# An antibody Fv against phosphoribosylglycinamide formyltransferase

The starting design was an antibody Fv that sat across several helices and adjoining loops of its target, phosphoribosylglycinamide formyltransferase. All structures and effects described here came from a structure prediction model, so real binding may differ.

Target sequence: MDREELFHRIRSRCLSLPGTSERISHGAPAFFIDGKKCFAQYRVNHHGDGRIALWCSAPPGMQSVLTESNPDLYFVPPYVGHLGWIGLRLDRGAEWDEIAGVLEDAYLSRAPKKYRKPPG

Starting design: VH: QVQLVQSGAEVKKPGASVKVSCKASGYTVTKHSMHWVRQAPGQGLEWMGRIGTSSGNIKYAPRLQDRVTMTRDTSTSTVYMELSSLRSEDTAVYYCARYAESFDGAFDVWGQGTTVTVSS VL: DVVMTQSPLSLPVTLGQPASISCKSSQSLVDPGGYIDVNWFQQRPGQSPRRLIYKNSKRDSGVPDRFSGSGSGTDFTLKISRVEAEDVGVYYCMQSQFVRPTFGQGTRLEIK

Backbone model:
């Protein structure tokens, strides 16, 4: 998979969600709700870690579930890991449908109620 | 060659449950999410939900979320869909379908279908 | 959820003539990056669906070049340049742009 194509697809999906914007944060593309709440960051070789990854906010409890069930794909990112964020490797064969689902969960975990549909 | 082989036809009473299996061969199952789609007699296609075979990440159709459970067993390359509290309206052919690798779209390969008949 | 509305629902066609099937979405399927995830499936009698077109206009492997997909925004079209007897069946559009895919109602193609 072309790395540039993957990033553009991630960017497009993030920016299609209500109230979102993009800016560079600490040298990496990052995606925000209402210009304030970051929910995803695109990180390449962060401090020489050799990864191409998304750092994403996650629903409560999901960090341990994902990192324990699939540690080759999911990891605890630095700095934000204590907040329950996940790292999702983009260089280990994750499919777009899975990446898109993780991005939606990240957005919904931080979105104010005005952007979330009520259940049912 | 890539193949999805589903379990055999089922006849059930209202209120029972059914569990349909979908065994993958000819590819690495953890690289593709699996979706379930059903089709009532003479009707169109209805998406039921999906499971990320790597992550276990799940999305269900809202109309079915209280009754459907999807699981996977990567050691046997098999995914499962269980539908509980069956009604006559659940009579349908149930298909598994995989998400294509990379960005090559959804549902490039389908299972042969499993007929589930719910009758009193 | 995005509603996909097909027309016509029944399409009788004379062998060798073109056929055209419309699919309209309840909201735009063009994301900010310009990507369009509209898919077309054929279901022959008694068979599982078979994908014909993905990404709006790309033919799947083994699909004859008489099938083509096009469209943008909310309006999408599957065309068959010359209908053959083997084309009898039901055709479905589906968007996979969003997390929950949705299908059109289907268009039954029959030979007159």

Binder residues are marked HC (heavy chain) or LC (light chain) and numbered sequentially along each chain.

HC Ser33, HC His35 and HC Arg50 converged on target Asp97 through hydrogen bonds and a salt bridge, with HC Tyr99 packed alongside. CDR-H2 also reached target Asn70, Tyr74, Glu98 and Asp105. The light chain lay mainly along the helix bearing target Arg9, Ser12 and Arg13.

## CDR-H3 and CDR-H1 near target Trp96 and Asp97

The first candidate, with serine in place of HC Ala100, ranked lower than the starting design. The alanine had made no lasting contact with the target, and the mutant could not be placed reliably, so contacts did not explain the loss.

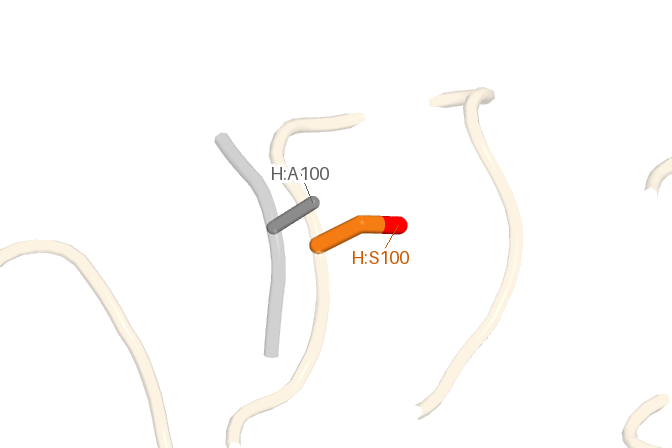
Serine in place of HC Ala100, with the old side chain gray and the new one orange; target residues, blue in other close-ups, are too distant to appear. Only one of the repeated predictions is pictured each time, with dashes for its possible hydrogen bonds; only those that persist from model to model count as bonds in the text.

Aspartate in place of HC Tyr99 gave a large predicted loss. The tyrosine had rested against target Trp96 and Asp97, whereas the mutant had no dependable pose. Removing the ring and bringing a negative charge near Asp97 may both have contributed.

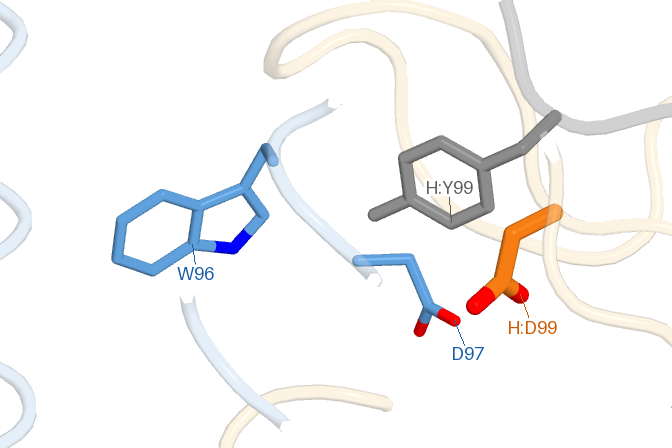
Aspartate in place of HC Tyr99, with target Trp96 and Asp97.

Phenylalanine in place of HC Tyr99 was predicted to impair binding. It kept the ring that had met target Trp96 and Asp97, yet the complex became uncertain. This suggested a role for the tyrosine hydroxyl, although no hydrogen bond to the target was seen.

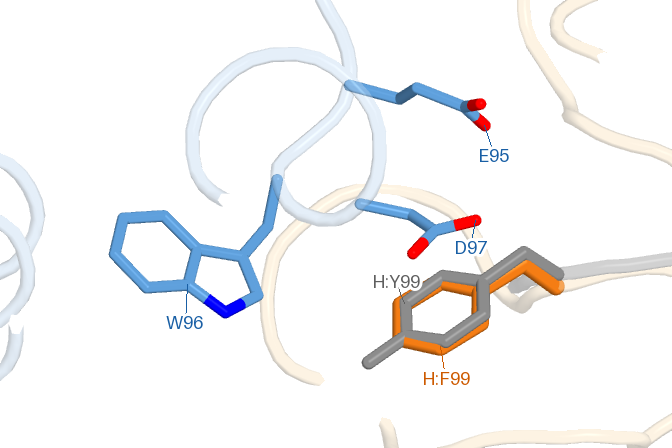
Phenylalanine in place of HC Tyr99, beside target Glu95, Trp96 and Asp97.

With tyrosine in place of HC Ser102, the ranking was essentially unchanged. The serine had only grazed target Met1 and Trp96, while the tyrosine packed against Met1. That contact at the chain's end apparently added little, and the mutation was not kept.

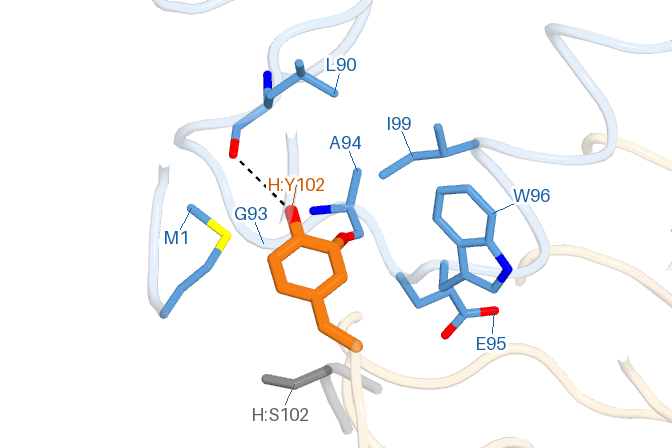
Tyrosine in place of HC Ser102, with target residues including Met1 and Trp96.

The candidate with aspartate in place of HC Ser33 was predicted to bind much worse. The serine had hydrogen-bonded to target Asp97, and no credible pose emerged after the mutation. Exchanging a hydrogen-bond donor for a carboxylate probably removed that bond and added repulsion. The starting design remained the parent.

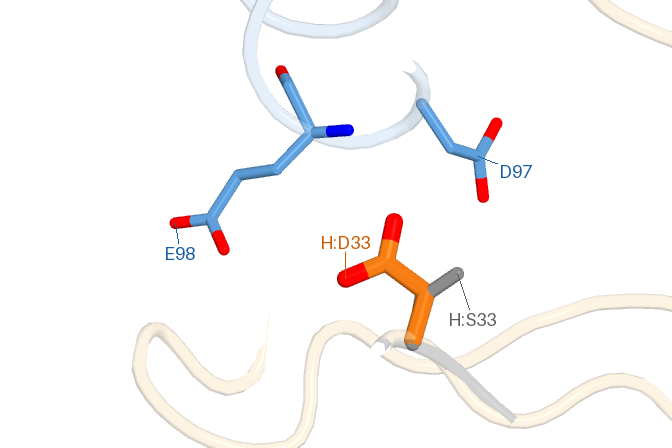
Aspartate in place of HC Ser33, overlaid on the parent's pose beside target Asp97 and Glu98.

## CDR-H2 and its neighbouring heavy-chain loops

Isoleucine in place of HC Gly56 brought a predicted gain, and this candidate became the parent. The glycine had made no stable contact, while the branched isoleucine reached a hydrophobic helical patch formed by target Met62, Val65 and Leu66. Covering that patch plausibly drove the gain, though the pose also shifted.

New hydrogen bonds joined HC His32 to target Glu95, HC Arg50 to the backbone of target Asp97, and HC Thr53 to target Glu98. Those from HC Ser54 to target Asn70 and HC Ser55 to target Glu98 disappeared, as did the packing of HC Tyr99 against target Trp96.

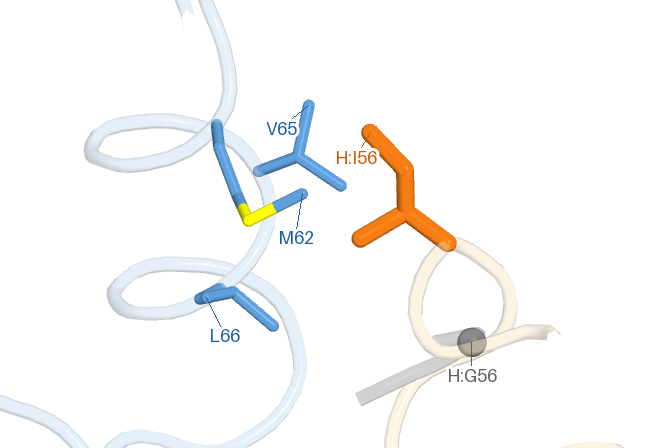
Isoleucine in place of HC Gly56 near target Met62, Val65 and Leu66, with the old binder overlaid on the new pose.

Alanine in place of HC Ser33 was expected to reduce affinity sharply. The parent's serine still hydrogen-bonded to target Asp97, and the mutant had no well-defined placement. Since both alanine and aspartate fared badly, the position probably needed its hydroxyl donor, and being small and neutral was not enough.

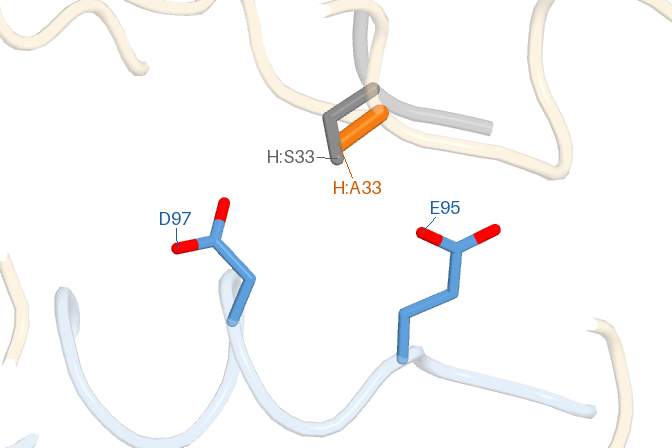
Alanine in place of HC Ser33, with target Glu95 and Asp97.

Glutamine in place of HC Thr53 was predicted to improve binding greatly and joined HC Ile56 in the parent. The threonine had packed against and hydrogen-bonded to target Glu98. The glutamine held Glu98 through packing and a backbone hydrogen bond, lay against target Ala94 and Glu95, and bonded to the backbone of target Gly93 and Glu95. Its longer reach and terminal amide seemed well suited to this loop's main chain.

Next door, HC Ser54 exchanged a hydrogen bond to target Ser69 for bonds to target Asn70 and Glu98, which may also have helped.

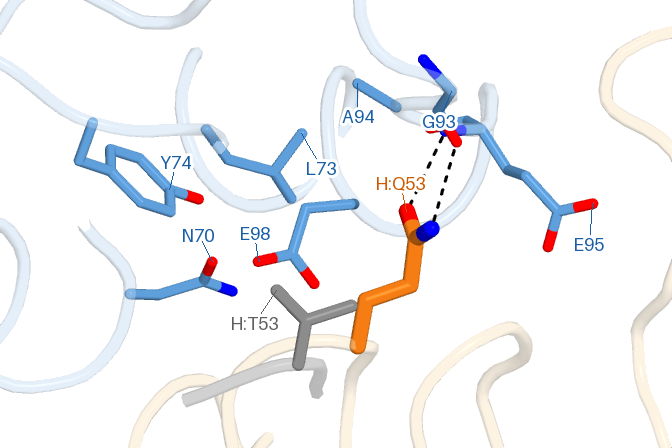
Glutamine in place of HC Thr53, with target residues including Gly93, Ala94, Glu95 and Glu98.

Valine in place of HC Phe103 left predicted binding about the same and was not carried forward. The ring had leaned on target Met1, whereas the shorter valine found no consistent partner. HC Glu101 gained a salt bridge to target Arg9, and HC Ser54 lost hydrogen bonds to target Asn70 and Glu98. Either these changes balanced out or the Met1 contact counted for little.

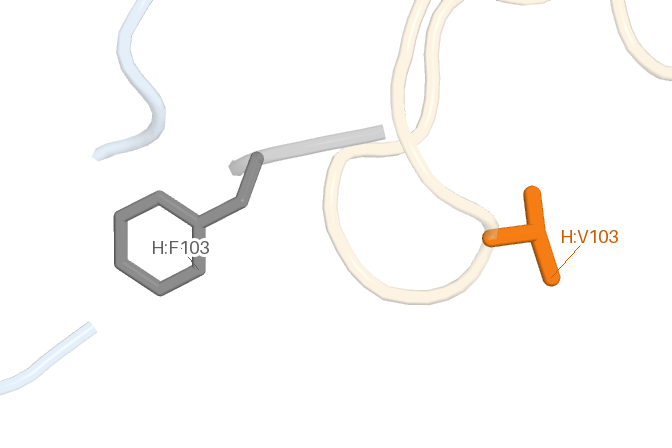
Valine in place of HC Phe103, with the old binder overlaid on the new pose and no target residue near enough to draw.

A candidate carrying tyrosine in place of HC Asn57 ranked far lower than the parent. The asparagine had hydrogen-bonded to target Tyr74 and Glu98. The tyrosine instead lay along target Glu98, Gly101, Val102 and Asp105, bonding to the last.

Elsewhere, HC Ser33 and HC His35 lost their hydrogen bonds to target Asp97, and HC His32 lost its bond to target Glu95. New bonds from HC Ser33 to target Glu95 and HC Gln53 to target Asn70 apparently did not compensate. The bulky ring seemed to win local contacts at the expense of the wider polar network.

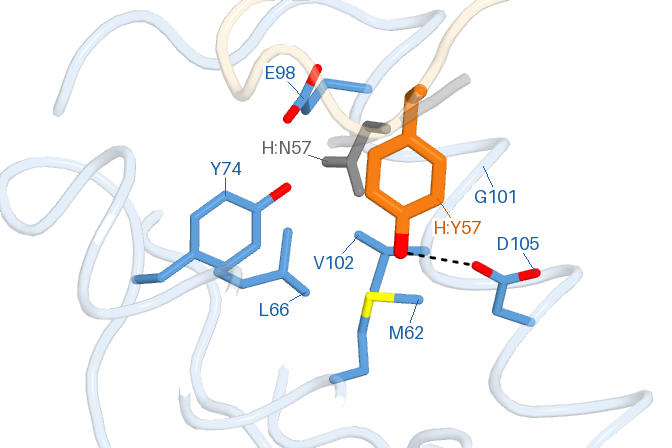
Tyrosine in place of HC Asn57, with target residues including Tyr74, Glu98, Gly101, Val102 and Asp105.

## CDR-H3 beside target Glu95 and Asp97

Phenylalanine in place of HC Tyr99, now on the parent carrying HC Gln53 and HC Ile56, was predicted to bind worse. Both rings packed against target Asp97. The candidate even added contacts, from HC Gln53 to target Leu73, LC Asp1 to target Gly120 and LC Gln97 to target Arg13. The contacts did not account for the loss, but the result again pointed to the hydroxyl.

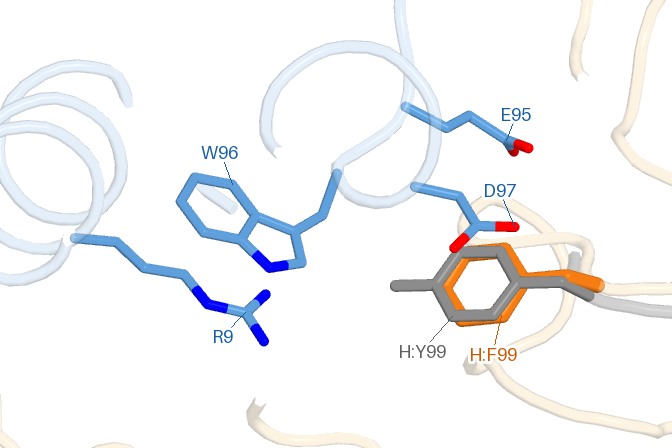
Phenylalanine in place of HC Tyr99, with target Arg9, Glu95, Trp96 and Asp97.

Asparagine in place of HC Ser102 ranked about level with the parent, which was retained. The serine had brushed target Gly93, Ala94 and Glu95, and the asparagine only skimmed Glu95. As with tyrosine earlier, the position appeared peripheral and tolerant.

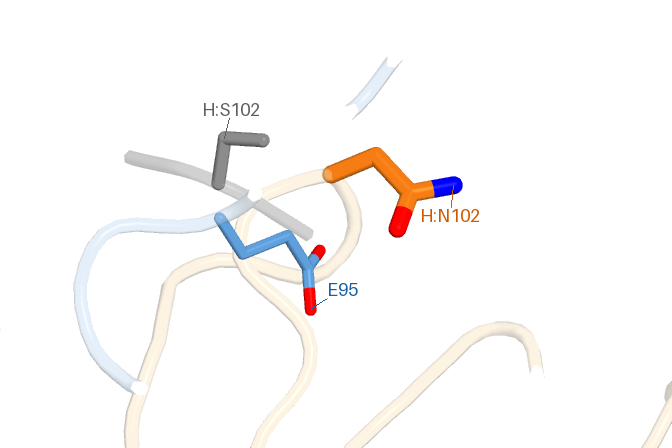
Asparagine in place of HC Ser102 near target Glu95, with the old binder overlaid on the new pose.

## CDR-L3 and target Glu104

Proline in place of LC Arg100 was predicted to impair binding severely. The arginine had formed a salt bridge with target Glu104, and the mutant yielded no trustworthy pose. Proline removes the positive charge and also restricts the backbone, so either effect could have been responsible.

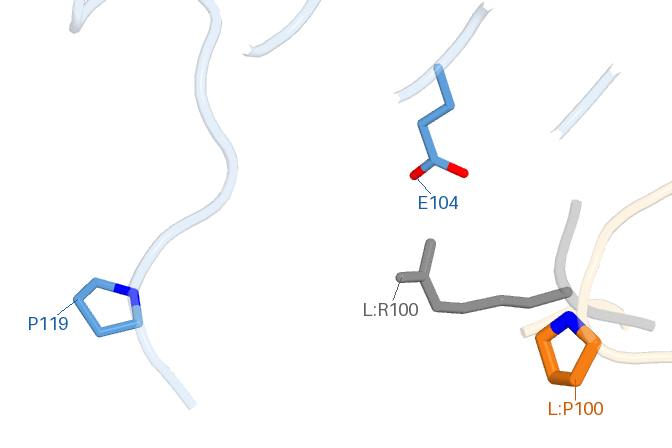
Proline in place of LC Arg100, with target Glu104 and Pro119.

Methionine in place of LC Val99 produced a large predicted loss. The valine had fitted against target Ala100 and Glu104, but the methionine kept only Glu104. HC Ser54 lost a hydrogen bond to target Glu98 and LC Tyr35 came away from target Met1, while LC Lys55 gained a salt bridge to target Glu5. A compact, branched side chain probably suited this helix face better than a long, flexible one.

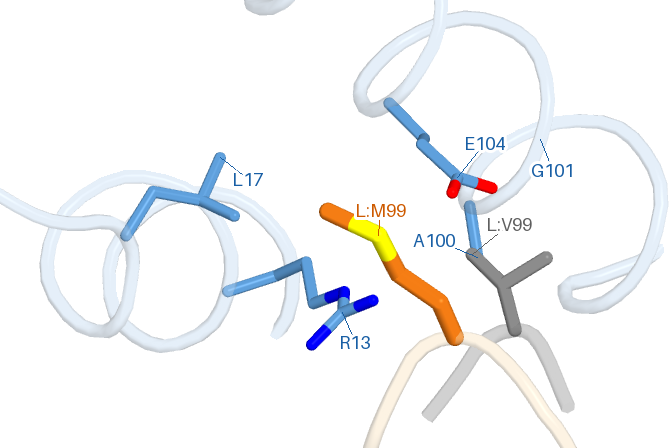
Methionine in place of LC Val99, with target residues including Arg13, Ala100 and Glu104.

## The whole interface

The best design carried glutamine in place of HC Thr53 and isoleucine in place of HC Gly56. It ranked far higher than the start, with a confidently predicted interface.

Final design: VH: QVQLVQSGAEVKKPGASVKVSCKASGYTVTKHSMHWVRQAPGQGLEWMGRIGQSSINIKYAPRLQDRVTMTRDTSTSTVYMELSSLRSEDTAVYYCARYAESFDGAFDVWGQGTTVTVSS VL: DVVMTQSPLSLPVTLGQPASISCKSSQSLVDPGGYIDVNWFQQRPGQSPRRLIYKNSKRDSGVPDRFSGSGSGTDFTLKISRVEAEDVGVYYCMQSQFVRPTFGQGTRLEIK

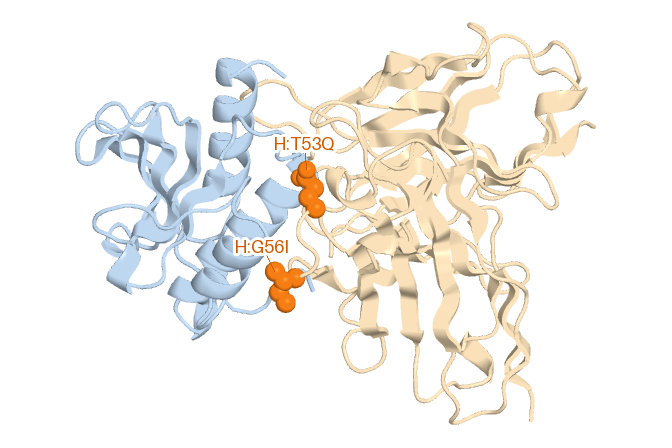
The final complex, with the target pale blue, the binder pale orange, and the changed side chains, HC Gln53 and HC Ile56, as orange spheres.

The predictions favored a binder that met the target's acidic stretch from Glu95 to Asp105 with hydrogen-bond donors and positive charges. That meant a small hydroxyl at HC Ser33, with HC His35, HC Arg50 and the phenol of HC Tyr99 around target Asp97. It also meant a compact amide at HC Asn57 for target Tyr74 and Glu98, and basic HC Lys59 and LC Arg100 for target Glu104.

Around this core, they favored a long amide at HC Gln53 for the target's loop backbone, a branched hydrophobe at HC Ile56 for target Met62, Val65 and Leu66, and a short one at LC Val99. HC Ser102 and HC Phe103 tolerated the mutations tried without benefit. The predictions argued against acidic residues near target Asp97, removing the hydroxyl of HC Ser33 or HC Tyr99, proline at LC Arg100, and larger side chains such as tyrosine at HC Asn57 or methionine at LC Val99.